Our starting design was a 65-residue helical minibinder set against YceD, the large ribosomal RNA subunit accumulation protein from Oxalobacteraceae.

Target: MDAVLDDPGEFCRKNQQREGRVKVADLERLSVVCASKSGELQWAVTGRISPSGHSQLDLTVKGRIDLICQRCLEAFSFDLDSRAAIILAGSEEAADEIEDALDDDDPTEVIVGGEKIDILVLVEDEVLLTIPLSPRHDICPDTSRLVFGEKRESPFAVLKNLKTDGNKKN

Starting design: QIFDFASFASRRFSRQDIYDFLYYLMKNKGKTAEEILEILKKYLSPRLIRIAKRILKKLEKKKKQ

A model of the two together, with the target as the first chain:
């Protein structure tokens, strides 16, 4: 597959570049949260050696996805243009050491590189990290259909049902 | 009541969602960072797990101070 790096270390040492497109319909985790499976994402990955001497991937993801507006509950097109810098470590311990050396506000990520890297997993993660908590139109097209008084259930609402304290009585 | 990490993993989330989720577990449910990470490994990609780990380290640092 063109989206799999069989030798990420060599990719970085040789400053290689790879690019492609992927349909939203082919990204299972993203498809679940989108208003439709329509749409296509453009991605690019460049390998390099960071100033600190680490293998690094520079990922870009661009495109449009359909989301449900949390104000009017209608679908809308969300534009994204996202970038990530990802250092490749040889082990979890090495990754921890690299992260510990980063400034607290450094956005650079560290992952364990392993033998192969699936770029599409990175692309899907990047899109999911970019979607706002409460996506909305700038200006909703039909305000007569707004649902007032109810917020979209937080991902954390399911955790209110997790009981660790047995003191509550019925 | 039902704890549902699959719902978390399959819904849209941002770094803020991850922070709020982890903060809630540590503050309100008494979970350690290690316990949280073991649960999340079942649902999140390795990249997302490392993001969570870094956030948890920051949350633990604040708690100690």
């Amino acid at each position: 597959m063109d989206a799999v790096l069989d030798d990420p270390g060599e990719f970085c040492r040789k400053n290689q570049q790879r690019e492609g497109r992927v349909k939203v319909a082919d990204l299972e985790r993203l498809s679940v949260v989108c208003a439709s499976k329509s749409g296509e994402l453009q991605w690019a990955v460049t390998g390099r050696i960071s100033p600190s001497g680490h293998s690094q991937l520079d990922l870009t993801v661009k495109g449009r996805i359909d989301l449900i507006c949390q104000r009017c509950l209608e679908a809308f097109s969300f534009d994204l243009d996202s970038r990530a810098a990802i250092i490749l470590a040889g082990s979890e311990e090495a990754a921890d050491e690299i992260e510990d050396a980063l400034d607290d506000d450094d956005p650079t990520e560290v992952i364990v590189g392993g033998e192969k890297i699936d770029i599409l997993v990175l692309v899907e993660d990047e899109v999911l990290l970019t979607i706002p908590l409460s996506p909305r139109h700038d200006i909703c097209p039909d305000t007569s259909r707004l649902v007032f008084g109810e917020k979209r259930e937080s991902p954390f609402a399911v955790l209110k049902n997790l009981k660790t304290d047995g003191n509550k009585k019925n | 009541q039902i704890f549902d990490f699959a719902s978390f993993a399959s819904r849209r989330f941002s770094r803020q969602d991850i922070y709020d989720f982890l903060y809630y577990l540590m503050k309100n449910k008494g979970k350690t960072a290690e316990e949280i990470l073991e649960i999340l490994k079942k649902y999140l990609s390795p990249r997302l797990i490392r993001i969570a780990k870094r956030i948890l380290k920051k949350l633990e640092k604040k708690k100690k101070q």

The binder's fourth helix laid R47, R50, K53, R54, K57, K58 and K61 along an acidic stretch of the target. Nearby, binder F13, R15 and D17 met the target's L128, L129 and L133. Every structure and every effect on binding described here came from a prediction model, not from the bench. Each round edited the incumbent, the best design up to then.

## Round 1

We begin with R12->N/R50->Y. Binder R12 had grazed target L133, while R50 formed salt bridges with E92, D96 and E99 and hydrogen-bonded to the V110 backbone. The result was a large predicted loss, with no reliable placement of the binder. Removing a positive charge from that acidic cluster was a plausible cause.

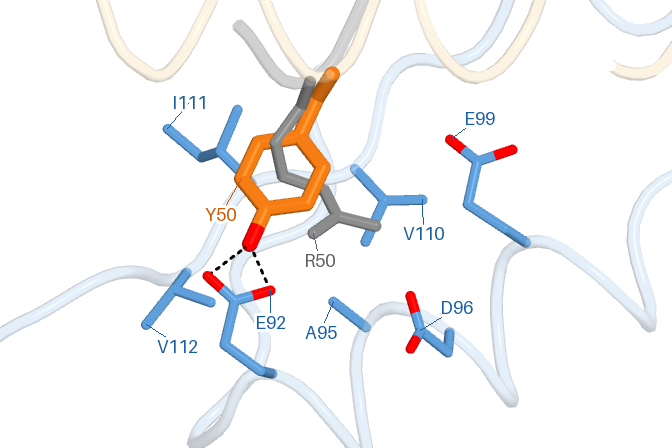
R50->Y beside target E92, D96 and E99, with the old side chain gray, the new one orange and target residues blue. In every panel, a dashed line is a polar contact in that particular model; the text goes by what most predictions agree on, which may be fewer bonds.

## Round 2

Next came R12->H/R47->M. R12 had little contact, but R47 paired with target E109 and E126 and lay against I86, I111, L122 and D125. This design was predicted to bind more weakly. The pose shifted, with H12 reaching target I131 and P135. M47 kept some packing but neither salt bridge, which probably mattered.

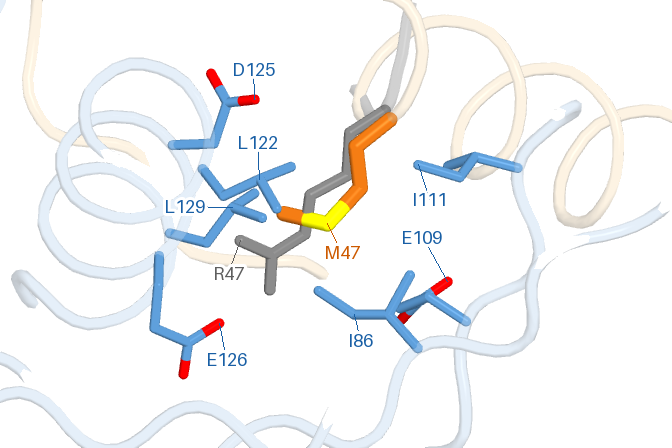
R47->M among target I86, E109, I111 and E126.

## Round 3

R11->M/R50->H replaced an arginine that brushed target V33 and the one bridging E92, D96 and E99. The predicted effect was negative, and the pose was uncertain. Histidine, shorter and mostly neutral, was probably a poor stand-in among those carboxylates.

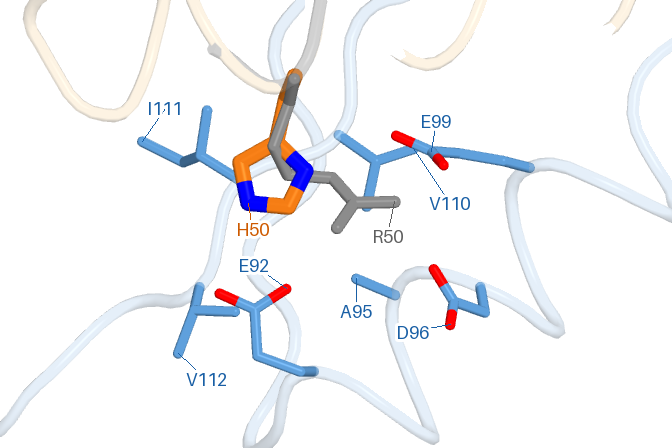
R50->H near target E92, D96 and E99.

## Round 4

With R50->P/K58->R, the same bridging arginine changed along with a lysine that hydrogen-bonded to the target's D104 backbone. A large predicted loss followed, without a dependable pose. Proline carries no charge and disrupts helices, making it the likelier culprit.

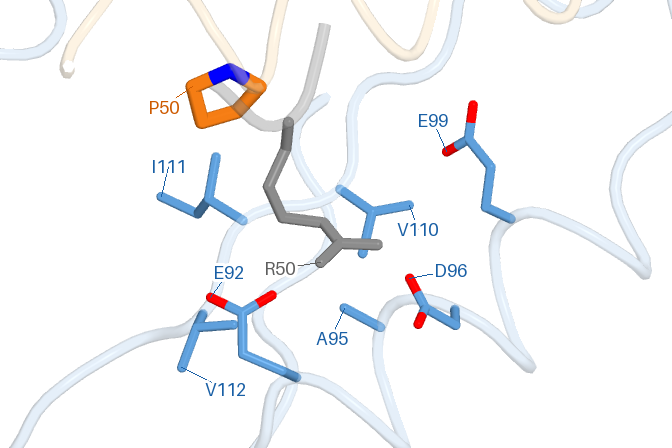
R50->P with target E92, D96, E99 and V110.

## Round 5

In N28->Y/K53->E, N28 had no lasting target contact, whereas K53 formed a salt bridge with target D96. The pair was predicted to bind more weakly. Neither new residue held the target, the pose moved, and binder R50 left I111. Repulsion between E53 and D96 may have contributed.

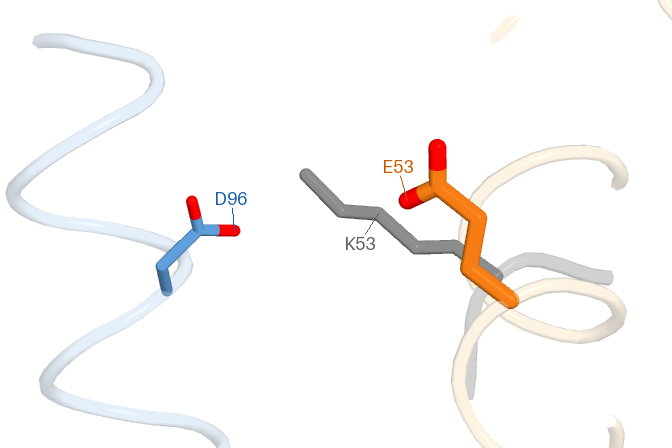
K53->E beside target D96.

## Round 6

Q1->D/R47->M/L48->F altered the free N-terminus, the arginine bridging target E109 and E126, and a leucine resting on D125 and L129. The predicted effect was strongly negative. No trustworthy pose emerged, so lost charge at 47 and crowding at 48 remained conjectures.

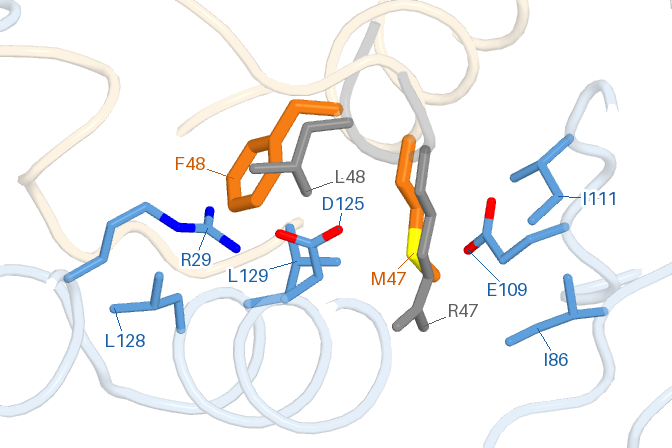
R47->M/L48->F near target E109, D125 and L129.

## Round 7

Now consider R11->S/L25->V/R54->E. R11 skimmed target V33, L25 had no regular partner, and R54 hydrogen-bonded to the backbone of D103, D106 and T108. This gave a predicted loss and an unresolved pose. Glutamate cannot donate those hydrogen bonds, and the acidic loop may have repelled it.

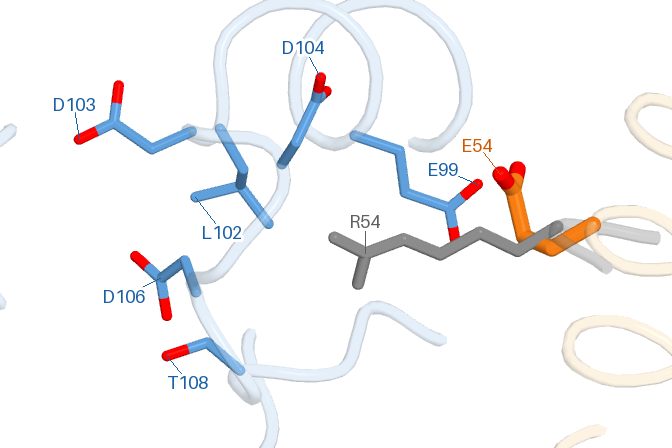
R54->E at the target loop containing D103, D106 and T108.

## Round 8

R12->P/N28->E changed a loop residue that grazed target L133 and a helix residue without a stable contact. The design was predicted to bind more tightly and became the incumbent. P12 settled against target V33 and I131, while E28 stayed unengaged. Binder R15 gained a salt bridge to E126, D17 bonded to the L133 backbone and R54 reached L102, though R50 left I111. Proline may have steadied the loop against this nonpolar patch, but it was not tested alone.

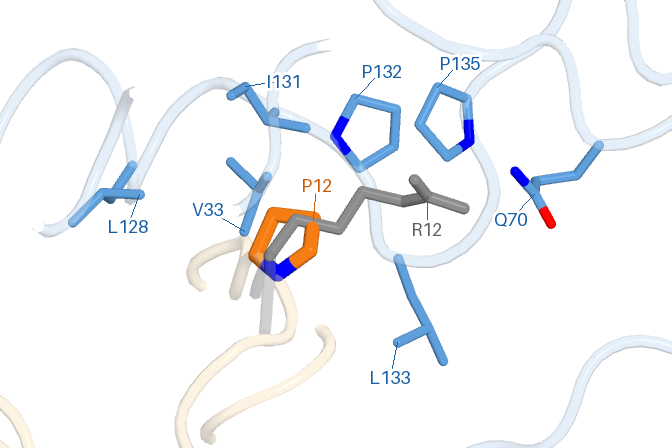
R12->P beside target V33, I131 and L133.

## Round 9

On that new background came F5->W/P12->D. F5 had no consistent target contact, and P12 sat against V33 and I131. The outcome was a predicted loss. Neither replacement engaged the target, the pose shifted, and binder R15 lost its E126 bridge, although S14 gained a bond to the L129 backbone. Aspartate likely suited the nonpolar patch poorly.

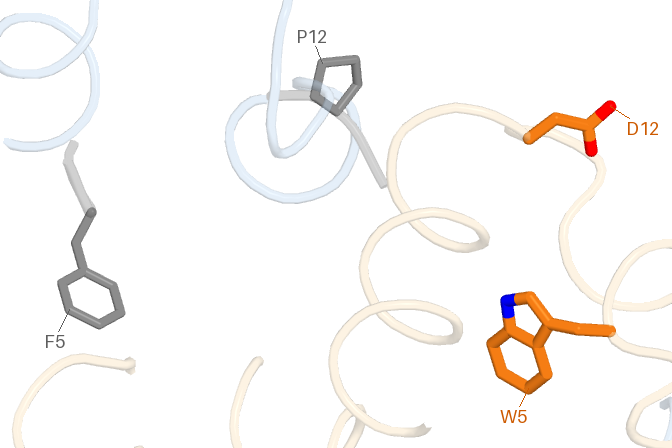
F5->W/P12->D, with the old binder laid onto the new pose and no target residue close enough to draw.

## Round 10

K29->Q/R50->S exchanged an unengaged lysine and the arginine spanning target E92, D96 and E99. Binding was predicted to be much weaker. Q29 found no partner. S50 hydrogen-bonded to E99 and the V110 backbone, and binder K53 picked up E92, but these apparently could not replace arginine's salt bridges.

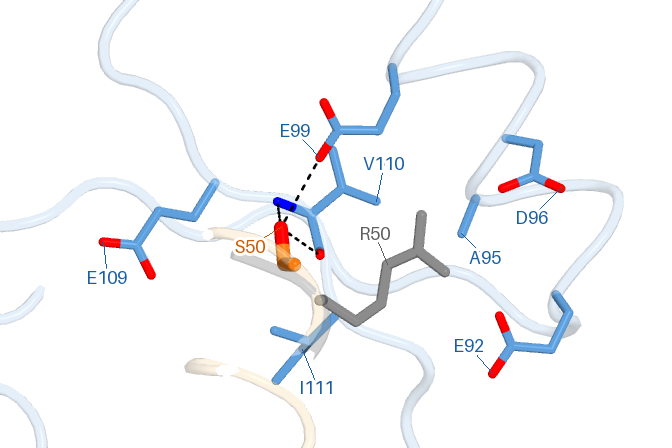
R50->S among target E92, D96, E99 and V110.

## Round 11

For F13->H/K53->L, the incumbent's F13 shared a backbone hydrogen bond with target L128, and K53 paired with D96. The predicted effect was negative. H13 only skimmed L128, L129, I131 and L133, and L53 merely brushed D96. Losing that salt bridge, as in round 5, offered one explanation.

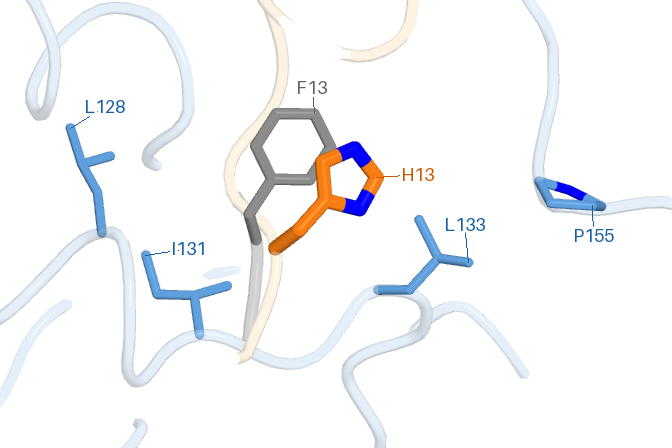
F13->H near target L128, I131 and L133.

## Round 12

S10->Y/R47->L replaced a serine lightly touching target V32 and V33, and the arginine paired with E109 and E126. The predicted loss was large. In a shifted pose, Y10 met target R29 and V32, and L47 lay against E109, I111 and D125. Binder R15 also lost its E126 bridge. Nonpolar contact again seemed a poor trade for charge pairing.

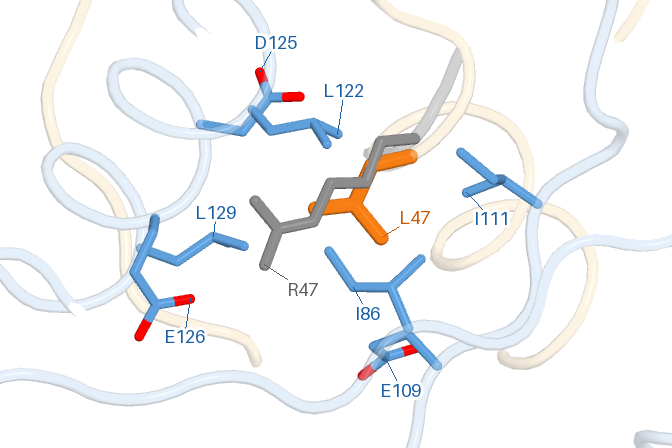
R47->L among target E109, I111, D125 and E126.

## Round 13

P12->F/F13->Y changed neighbors, one resting on target V33 and I131, the other bonded to the L128 backbone. Together they were predicted to bind more weakly. F12 hardly reached L128, while Y13 took up V33, L128 and I131. Position 12 perhaps needed proline's shape more than hydrophobic bulk.

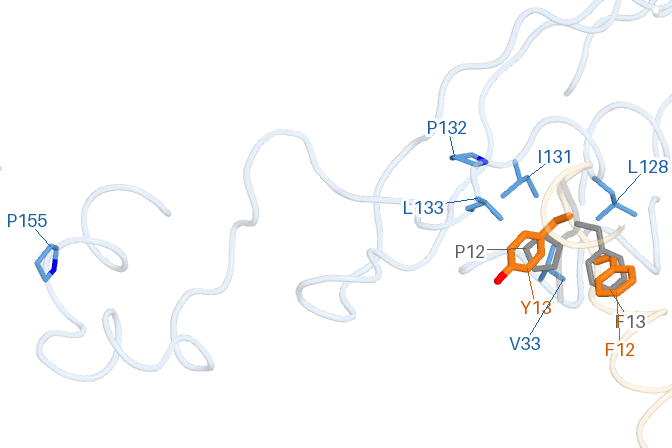
P12->F/F13->Y near target V33, L128 and I131.

## Round 14

F13->M/K63->L involved that same backbone partner of target L128 and a lysine with no settled contact. This brought a predicted gain, and both edits were carried forward. The pose shifted, with M13 lightly touching L128, L129, I131 and L133 and L63 remaining unengaged. H13 had made much the same contacts, so they did not explain the gain.

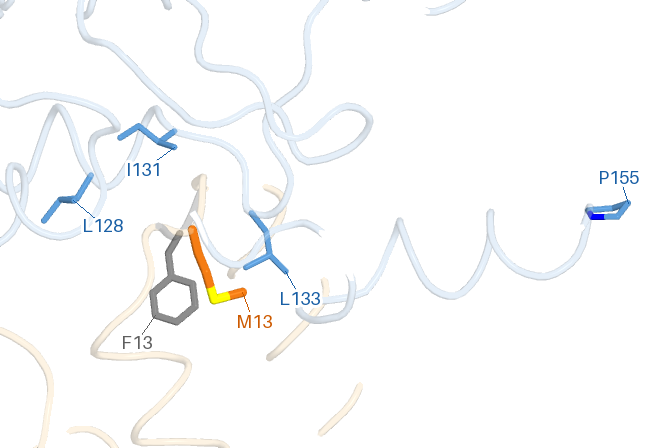
F13->M near target L128, I131 and L133.

## Round 15

In Q1->N/F3->Y/I18->M, only I18 had touched the target, faintly, at L129. The predicted effect was positive, making this the incumbent. M18 still just grazed L129, and N1 and Y3 found no regular partners. The contacts revealed no reason for the improvement.

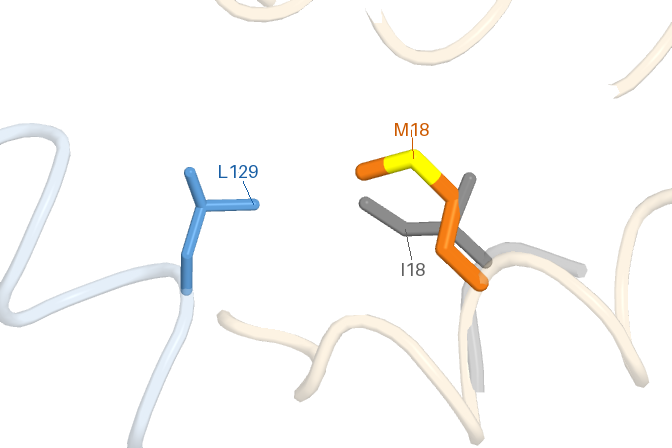
I18->M beside target L129.

## Round 16

S14->T/R47->Y changed a serine sharing a backbone hydrogen bond with target I131, and the arginine bridging E109 and E126. It produced a predicted loss. T14 leaned on target P132 instead. Y47 packed broadly, including against I86, I111 and L129, and hydrogen-bonded to E126. Even that probably failed to replace the positive charge, though T14 may have shared the blame.

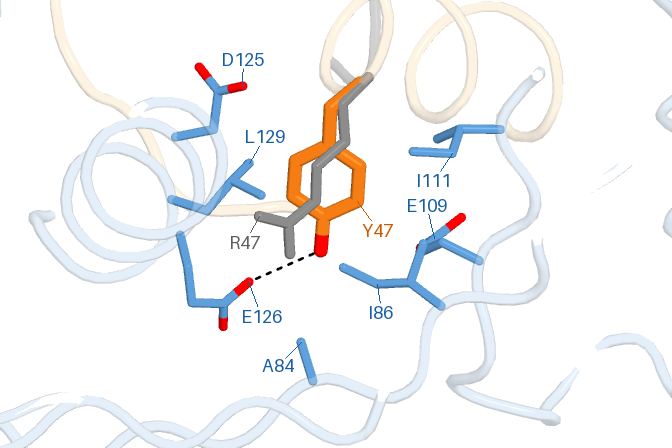
R47->Y among target I86, E109, I111 and E126.

## What the target wanted

The best design came from round 15 and carried Q1->N/F3->Y/R12->P/F13->M/I18->M/N28->E/K63->L. It showed a large predicted gain over the start, with a confidently modelled interface.

Final design: NIYDFASFASRPMSRQDMYDFLYYLMKEKGKTAEEILEILKKYLSPRLIRIAKRILKKLEKKLKQ

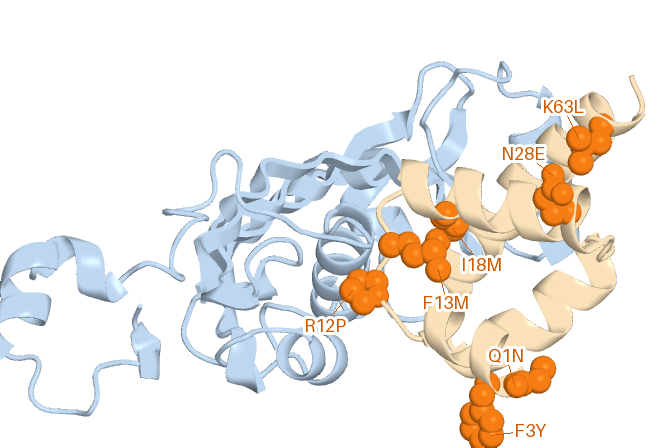
The whole final complex, with the target pale blue, the binder pale orange and side chains that differ from the start as orange spheres.

Since edits always came in groups, each lesson is an inference. The predictions favored a positively charged fourth helix: arginine at 47 for target E109 and E126, at 50 for E92, D96 and E99, and at 54 for the backbone of D103, D106 and T108. Lysine at 53 paired with target D96, while binder K57 and K58 held D100 and D104, and L48 and I51 covered L129.

In the binder's loop, the predictions favored proline at 12 against target V33, L128 and I131, and accepted methionine at 13 beside L133. Binder S14, R15 and D17 hydrogen-bonded to the target backbone alongside, with R15 also bridging E109 and E126.

What the predictions disfavored was trading away those helical charges. Every design that put a neutral or acidic residue at 47, 50, 53 or 54 was predicted to bind more weakly, even when it offered broader packing.